Shaping an antibody Fv against a Pseudomonas DUF6566 protein

A single methionine lies among the strands of the binding site on this DUF6566 domain-containing protein from Pseudomonas. The site also takes in a loop bearing acidic and aromatic side chains, and part of a helix.

Target sequence: MRSRSEQHTVMDDYKGYDIAVRITGPTDKDAGKGFTATISISKNGEEVFPTFKESDTSHRTDDEAVQAGITIARQEIDKLD

Starting Fv: VH: QVKLQQSGAEFVKAGASVKLSCKTSGYTSNVFSVHWVKQSPGQGLEWIGEIYVRIGKTNYNQKFKGKATLTVDKSSSTAYMHLNSLTSEDSAVYYCTSYKWFDESWGQGTTVTVSS VL: DIELTQSPLSLPVSLGDQASISCTSSQSLKYSNYSNSLHWYLQKPGQSPKLLIYTTDDLDSGVPDRFSGSGSGTDFTLKISRVEAADLGIYFCSQKYKGVTTFGGGTKLEIK

The predicted pose of the binder on its target:
């Protein structure tokens, strides 16, 4: 475990929208917290939703958080059809 | 890393206008906005508005509609804020900030002092 | 517009104390089963504001883990487990809703 939270951003394209998912990992003090996903969705350089995060949910692994964030983002975009 | 360099201090008379600039280095991606924030002496932060650089779309705090106009010059990577009809209430430090995919940068601030 | 109310306005502490700062939103910041972004900034004397905590409880890169955030809906808290001199300044919460960003009124953390 590292002494500071780890972060990275994964990008995706879906139905003409740009998706960014920021993954935040646990710190040394919060080693049991898991990974969280913060989601940003834009189109043509304009933010479509406010940036948001899963409430009360964390994931055991980085890969699980990435997949969850992308899945949620794509689901929210699908609701705009 | 985006760095923001704001224009120098402004000392102006009431009733005049001022145009503040915010030059960015390292502009990159297709998702990018610039925000402007006012901080009066001893006061908190007031969001003035934002401009989406790629398409020029703006959103304003209702309080600042008619007072502030945001523009961007893509060729010089510079965002501008025009403040009109200045009064002593406009005396403040004005910040620009940039946002790109969770990355946020703040300029150093520009002080505007309005004399009667 | 959503109003953010911070308390206390001023928080005098000794080095090593725990500190707790509150931010209350006039409307819930939840979106469906998600949290809308509530962020925390620190403005050190003579400096621009800098992001500390994003989306309630995630520390920005390089922020020490003695800082923590919590909350949901309308009530949010920033805590410092052991205040250091570098933590002095004004703390602001912020949020963005329907294209409009608002800031809390600020909490000045200062040494007794």
């Amino acid at each position: 475990m590292r002494s500071r939270s780890e972060q990275h951003t994964v990008m995706d394209d879906y139905k003409g929208y740009d998706i960014a998912v920021r993954i935040t990992g646990p710190t040394d003090k919060d080693a049991g917290k898991g990974f969280t996903a913060t989601i940003s969705i834009s189109k043509n350089g304009e933010e479509v939703f406010p940036t948001f995060k899963e409430s009360d949910t964390s994931h055991r692994t980085d890969d699980e958080a990435v997949q969850a964030g992308i899945t949620i983002a794509r689901q929210e975009i699908d609701k705009l059809d | 890393q985006v760095k923001l360099q704001q224009s120098g201090a402004e000392f102006v008379k009431a009733g005049a206008s001022v145009k503040l600039s915010c030059k960015t280095s390292g502009y990159t991606s297709n998702v990018f906005s610039v925000h402007w924030v006012k901080q009066s002496p001893g006061q908190g932060l007031e969001w003035i508005g934002e401009i989406y650089v790629r398409i020029g779309k703006t959103n304003y705090n209702q309080k600042f509609k008619g007072k502030a106009t945001l523009t961007v010059d893509k060729s010089s990577s510079t965002a501008y804020m025009h403040l009109n009809s200045l009064t002593s209430e406009d005396s403040a430090v004005y910040y620009c900030t940039s946002y790109k995919w969770f990355d946020e940068s703040w300029g150093q601030g520009t002080t505007v002092t309005v004399s009667s | 517009d959503i109003e953010l109310t911070q308390s206390p306005l001023s928080l005098p502490v000794s080095l090593g104390d725990q500190a707790s700062i509150s931010c209350t939103s006039s409307q819930s910041l939840k979106y469906s089963n998600y949290s809308n972004s509530l962020h925390w900034y620190l403005q050190k004397p003579g400096q621009s504001p800098k992001l500390l905590i994003y989306t309630t409880d995630d520390l920005d890169s390089g922020v020490p883990d003695r800082f923590s955030g919590s909350g949901s809906g309308t009530d949010f808290t920033l805590k410092i487990s052991r205040v250091e001199a570098a933590d002095l300044g004004i703390y602001f919460c912020s949020q963005k809703y329907k294209g409009v960003t608002t800031f809390g009124g600020g909490t000045k953390l200062e040494i007794k």

Every structure and binding effect here is a model's prediction, presumably reasonable but never measured. Antibody residues carry HC (heavy chain) or LC (light chain), and unprefixed residues are the target's. Numbering is sequential along each chain. The starting Fv is the first lead.

(1) With HC W to F at position 101, LC N to S at position 36 and LC S to D at position 37, the modelled complex seems about as tightly bound. The smaller ring in CDR-H3 keeps M11, D18, A20 and S40 but loses I19. LC 36 has little contact either way, and LC D37 gives up a hydrogen bond to the T51 backbone. The lead is unchanged.

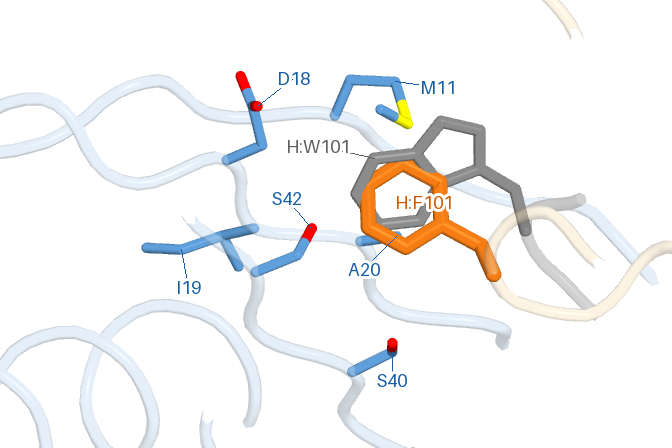
HC W to F at position 101 near M11, A20 and S40, with the old side chain gray, the new one orange and target residues blue. Only one of the repeated predictions is pictured each time, with dashes for its possible hydrogen bonds; some don't hold up in repeat predictions, and the text doesn't count them.

(2) Introduce LC S to R at position 32 and the prediction is no real shift in binding. This CDR-L1 position, previously out of contact, forms a salt bridge with E76. However, the arginine sits near the like charge of K79, and LC Y31 loses its hydrogen bond to E76, so gains and costs may cancel. The mutation is dropped.

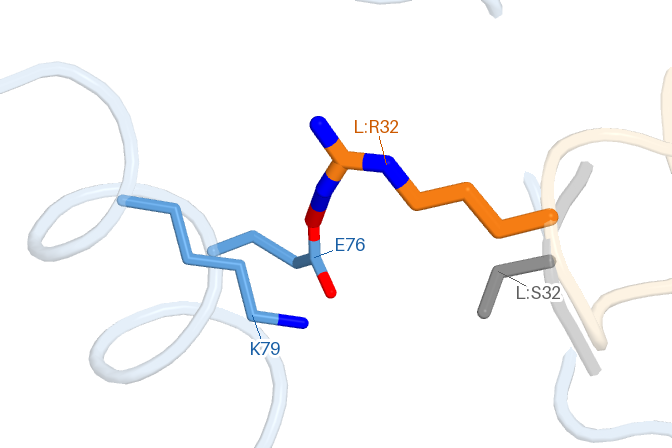
LC S to R at position 32, with E76 and K79.

(3) The binder bearing HC F to L at position 32 is predicted to stick better than the current lead. The phenylalanine in CDR-H1 has no steady contact, whereas leucine packs against G45. Glycine leaves the loop backbone exposed, and the more flexible leucine probably fits it more easily. This mutant becomes the lead.

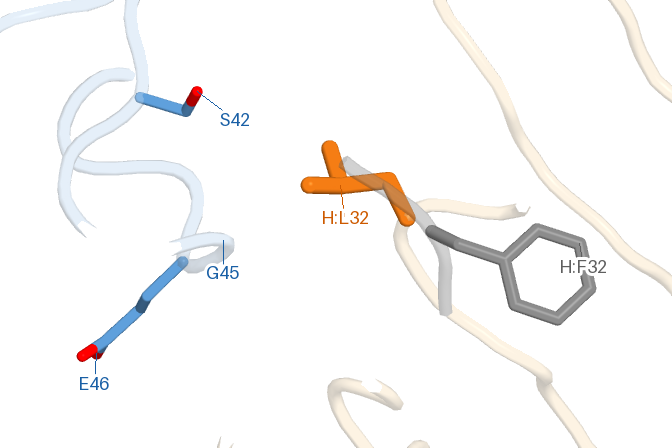
HC F to L at position 32, with S42, G45 and E46.

(4) The next mutant combines HC I to T at position 55, LC D to N at position 58 and LC K to V at position 98; it is computed to bind more strongly than the current lead. In CDR-H2, threonine adds a hydrogen bond to E46, which isoleucine could only pack against. LC N58 trades a salt bridge with K53 for hydrogen bonds to T38 and K53, while LC V98 just grazes P50. Nearby, HC D103 pairs with R22. The credit cannot be divided, and all three mutations are carried forward.

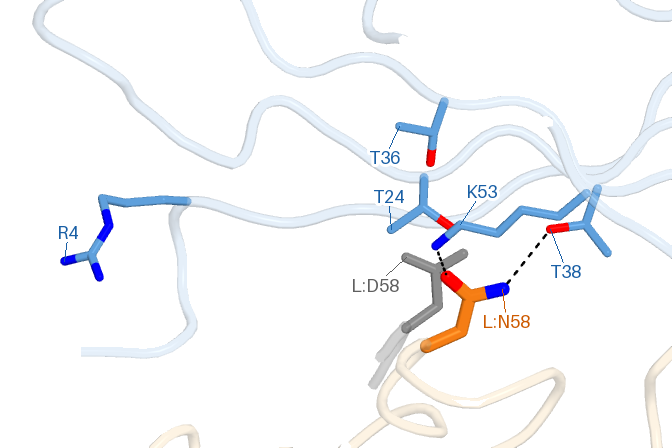
LC D to N at position 58, with T36, T38 and K53.

(5) If HC T to R at position 55, HC F to D at position 102 and LC Y to V at position 34 are tested together, they should come out far behind the current lead. The model cannot place this mutant reliably. In the lead, HC F102 lies across T9, A20, R22, T38, I39, S40 and T51, and LC Y34 meets F52, K53, I72 and E76. Losing both rings plausibly removes much of the packing, and the threonine's bond to E46 goes too. None is kept.

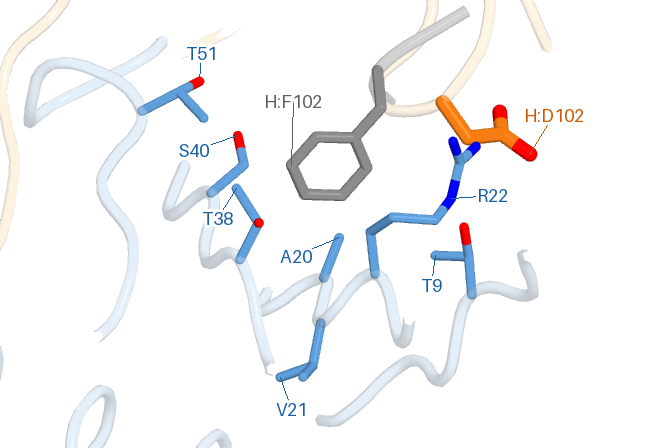
HC F to D at position 102, laid onto the earlier pose, with A20, R22, T38 and S40.

(6) Changing HC W to G at position 101, LC S to D at position 37 and LC V to K at position 98 is expected to make the Fv bind worse. Glycine makes a backbone hydrogen bond to T51 but leaves M11, D18, A20 and S40 without the ring. Both LC positions have little contact before or after, so the lost packing is the likeliest cause. The lead stands.

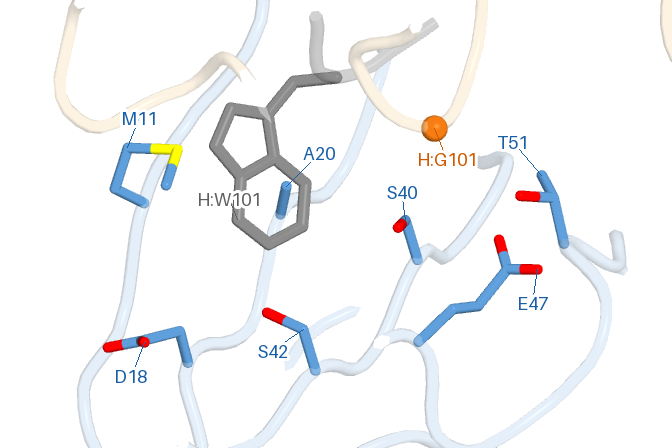
HC W to G at position 101, with M11, A20, S40 and T51.

(7) With HC W to I at position 101, LC Y to M at position 34 and LC S to R at position 35, the modelled complex seems much more loosely bound. Isoleucine reaches only A20, and methionine holds none of the tyrosine's contacts. LC R35 pairs with E76, but the backbone bond to K53 disappears and the Fv shifts. Nonpolar character alone apparently cannot replace these rings. The mutant is discarded.

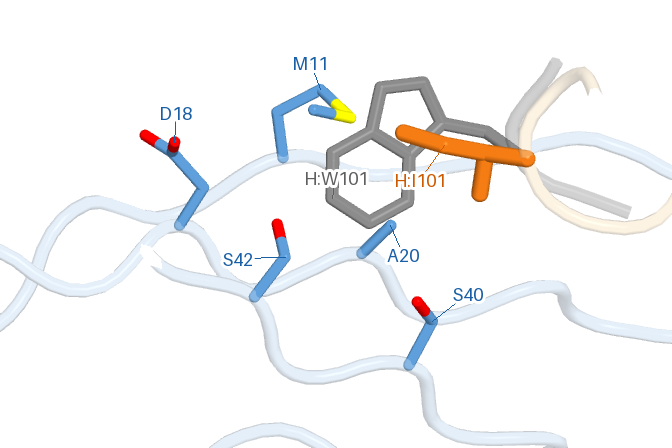
HC W to I at position 101, with M11, A20 and S40.

(8) Introduce LC S to E at position 35 and predicted binding stays about the same. Contact with S55 and packing on K53 are lost, but the backbone-to-backbone hydrogen bond with K53 survives. That bond needs no particular side chain, which may explain the tolerance. The lead keeps serine.

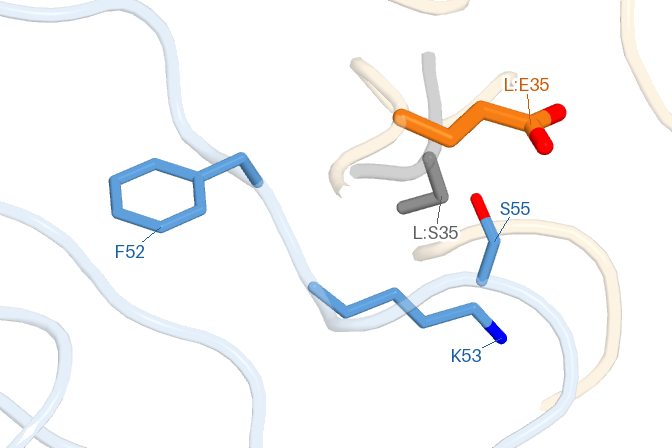
LC S to E at position 35, with F52, K53 and S55.

(9) The binder bearing HC N to T at position 30, LC N to D at position 58 and LC Y to S at position 97 is predicted to stick about as well as the current lead. HC 30 stays out of contact. LC D58 exchanges hydrogen bonds for salt bridges with K33 and K53, while LC S97 gives up the tyrosine's packing on P50. Either these changes are minor or they offset one another. None is adopted.

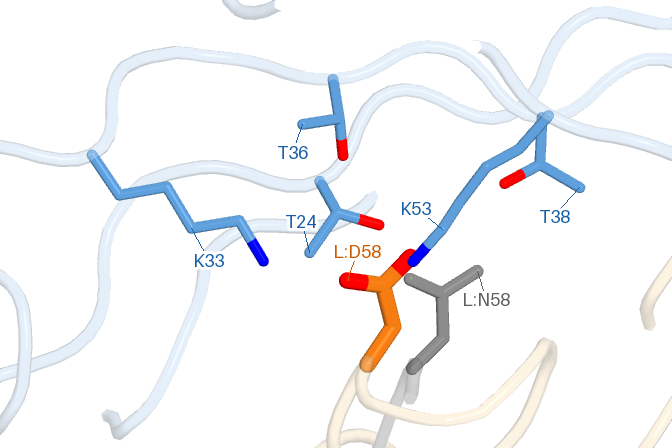
LC N to D at position 58, with K33, T38 and K53.

(10) Now consider HC R to N at position 54, LC Y to E at position 31 and LC L to F at position 59; this mutant is computed to bind less strongly than the current lead. HC N54 loses the hydrogen bond to N44. LC E31 abandons F49, F52 and E76, perhaps because an acid suits neither aromatic neighbors nor another acid. LC F59 keeps the backbone bond to Q7 and adds packing on R4, evidently not enough to compensate. The lead is retained.

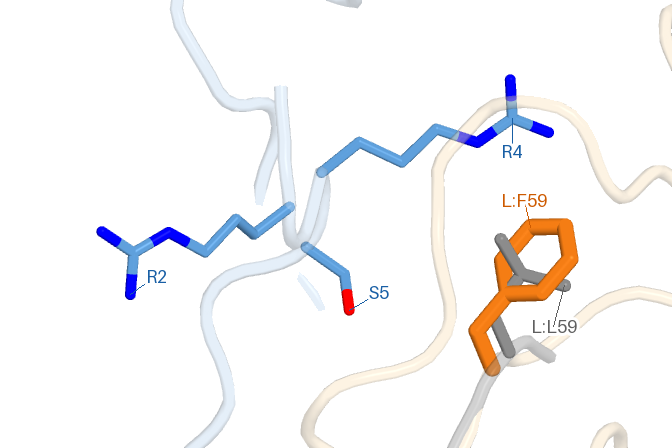
LC L to F at position 59, with R2, R4 and S5.

(11) If HC W to F at position 101 is tested alone, it should come out roughly level with the current lead. Phenylalanine still covers M11 and A20, though contacts with D18, S40 and R22 lapse. Those first two residues therefore seem to be the important partners. Tryptophan stays in the lead.

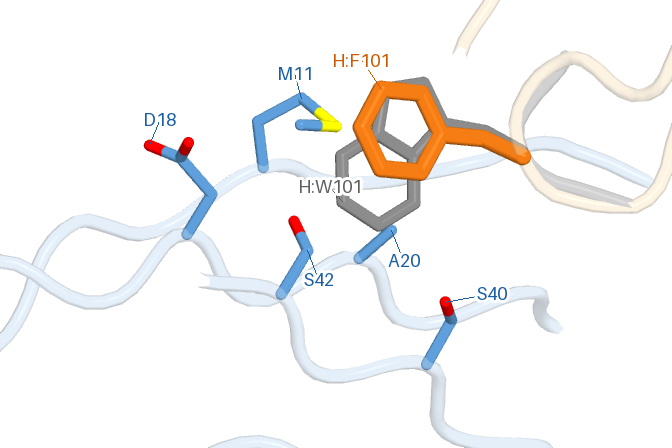
HC W to F at position 101, with M11, D18, A20 and S40.

(12) Changing HC Y to F at position 99, LC Y to D at position 34 and LC L to T at position 59 is expected to make the Fv bind far worse. None of the new residues holds a steady contact, and the pose moves. HC Y99 has only light contacts to lose, and LC L59 a backbone bond to Q7. The chief suspect is LC D34, a short acid replacing a ring beside F52, I72 and E76. All three are dropped.

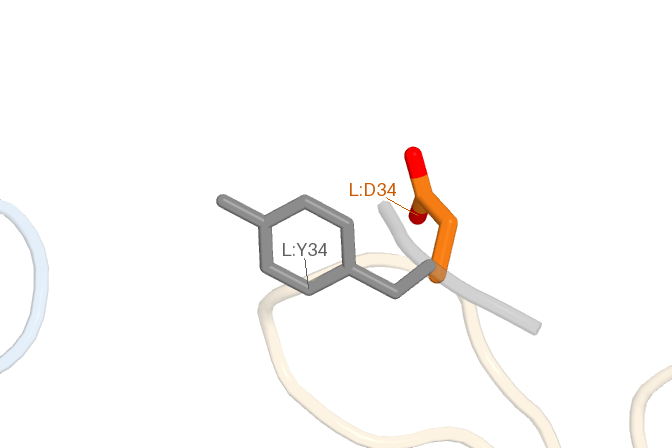
LC Y to D at position 34, with the old binder laid onto the new pose and no target residue near enough to draw.

(13) With HC W to F at position 101, LC N to G at position 36 and LC K to R at position 96, the modelled complex seems more tightly bound. In CDR-L3, arginine forms a salt bridge with E47, where the lead's lysine only brushes P50. LC G36 grazes T51, and HC F101 covers M11 and A20. Since that phenylalanine is neutral alone, the gain probably involves the salt bridge, added loop flexibility from glycine, or both. LC Y34 loses contact with E76, yet this mutant becomes the lead.

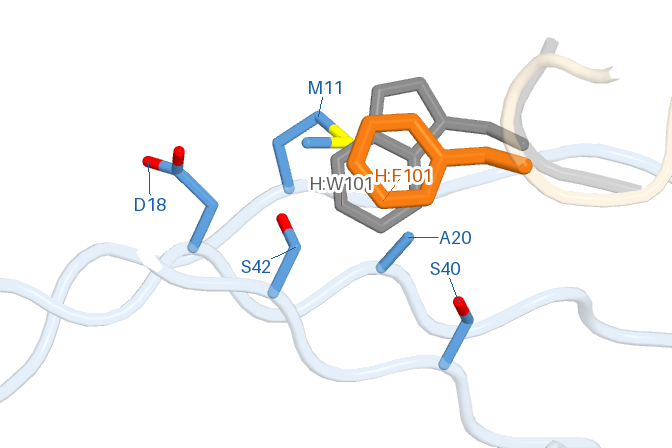
HC W to F at position 101, with M11 and A20.

(14) Introduce HC R to K at position 54, LC S to R at position 32 and LC S to E at position 35, and the prediction is essentially unchanged binding. Lysine keeps G45 and adds a hydrogen bond to N44. LC R32 again pairs with E76 close to K79, and LC E35 keeps the K53 backbone bond but loses S55. Both LC mutations behave as they do singly. The lead stands.

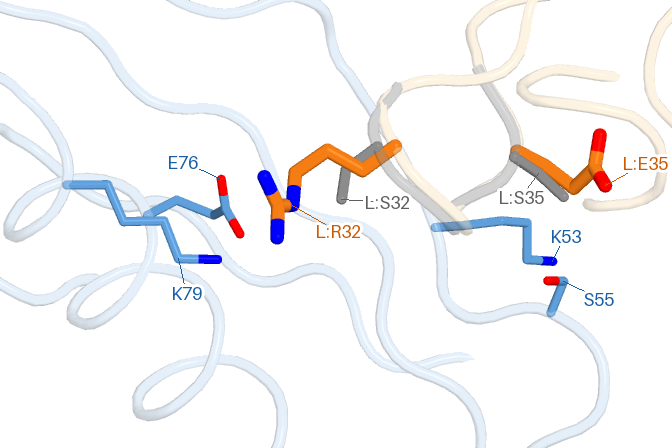
LC S to E at position 35 and LC S to R at position 32, with K53, S55, E76 and K79.

(15) The binder bearing HC N to T at position 30, HC R to K at position 54 and LC S to E at position 35 is predicted to stick about as well as the current lead. HC T30 makes no steady contact, HC K54 again reaches N44, and LC E35 now bonds to both K53 and S55. These positions appear to accept such replacements without benefit, and none is kept.

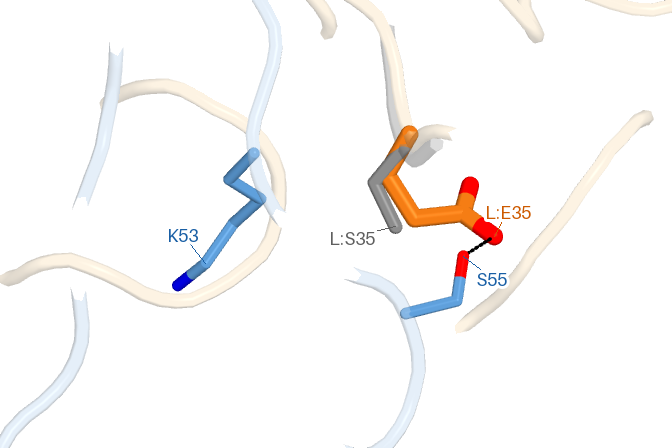
LC S to E at position 35, with K53 and S55.

(16) Consider LC Y to W at position 34, LC S to R at position 35 and LC R to Y at position 96; this mutant is computed to bind far less strongly than the current lead. Tryptophan keeps F52, K53 and I72 and adds E54 and E76, while LC R35 retains the K53 backbone bond and pairs with D56. LC Y96 packs on E47 but cannot form the salt bridge. That loss may contribute, but the contacts do not explain so large a decline. The mutant is rejected.

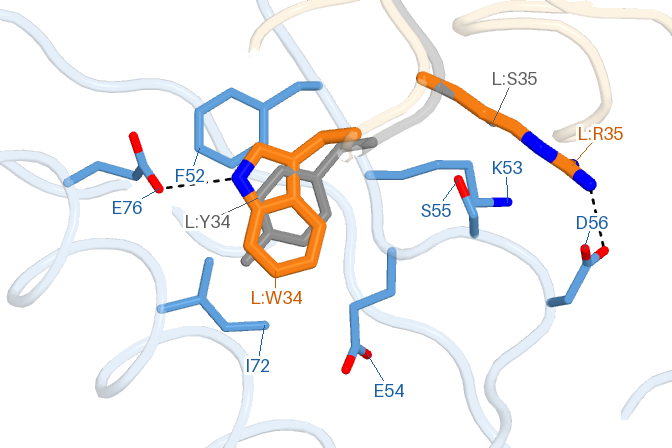
LC Y to W at position 34 and LC S to R at position 35, with F52, K53, D56, I72 and E76.

The best design is mutant 13, with a confidently modelled interface and predicted binding far better than at the start. It carries HC L32, T55 and F101, and LC G36, N58, R96 and V98.

Final Fv: VH: QVKLQQSGAEFVKAGASVKLSCKTSGYTSNVLSVHWVKQSPGQGLEWIGEIYVRTGKTNYNQKFKGKATLTVDKSSSTAYMHLNSLTSEDSAVYYCTSYKFFDESWGQGTTVTVSS VL: DIELTQSPLSLPVSLGDQASISCTSSQSLKYSNYSGSLHWYLQKPGQSPKLLIYTTDNLDSGVPDRFSGSGSGTDFTLKISRVEAADLGIYFCSQRYVGVTTFGGGTKLEIK

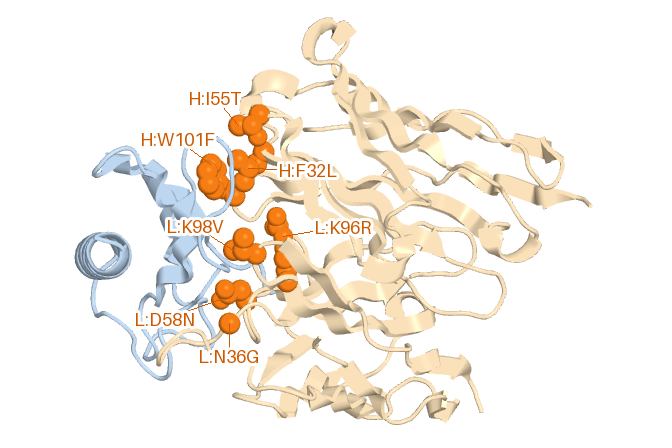
The final complex, with the target pale blue, the binder pale orange and side chains that differ from the start as orange spheres.

Against this target, the predictions favor aromatic rings on the strands: tryptophan or phenylalanine at HC 101 over M11 and A20, and phenylalanine at HC 102 beside it. They also favor tyrosines at LC 31 and LC 34, around F49, F52 and I72. The acidic loop suits leucine at HC 32 against G45, threonine at HC 55 and lysine at HC 57 for E46, and arginine at LC 96 for E47. K53 is held by the LC 35 backbone, LC D57, and asparagine or aspartate at LC 58.

The predictions disfavor removing these rings or putting acids in their place. Every mutant that replaces LC Y34 or carries LC R35 fares far worse, although neither change is tested alone. An added salt bridge to E76, beside K79, brings no predicted gain.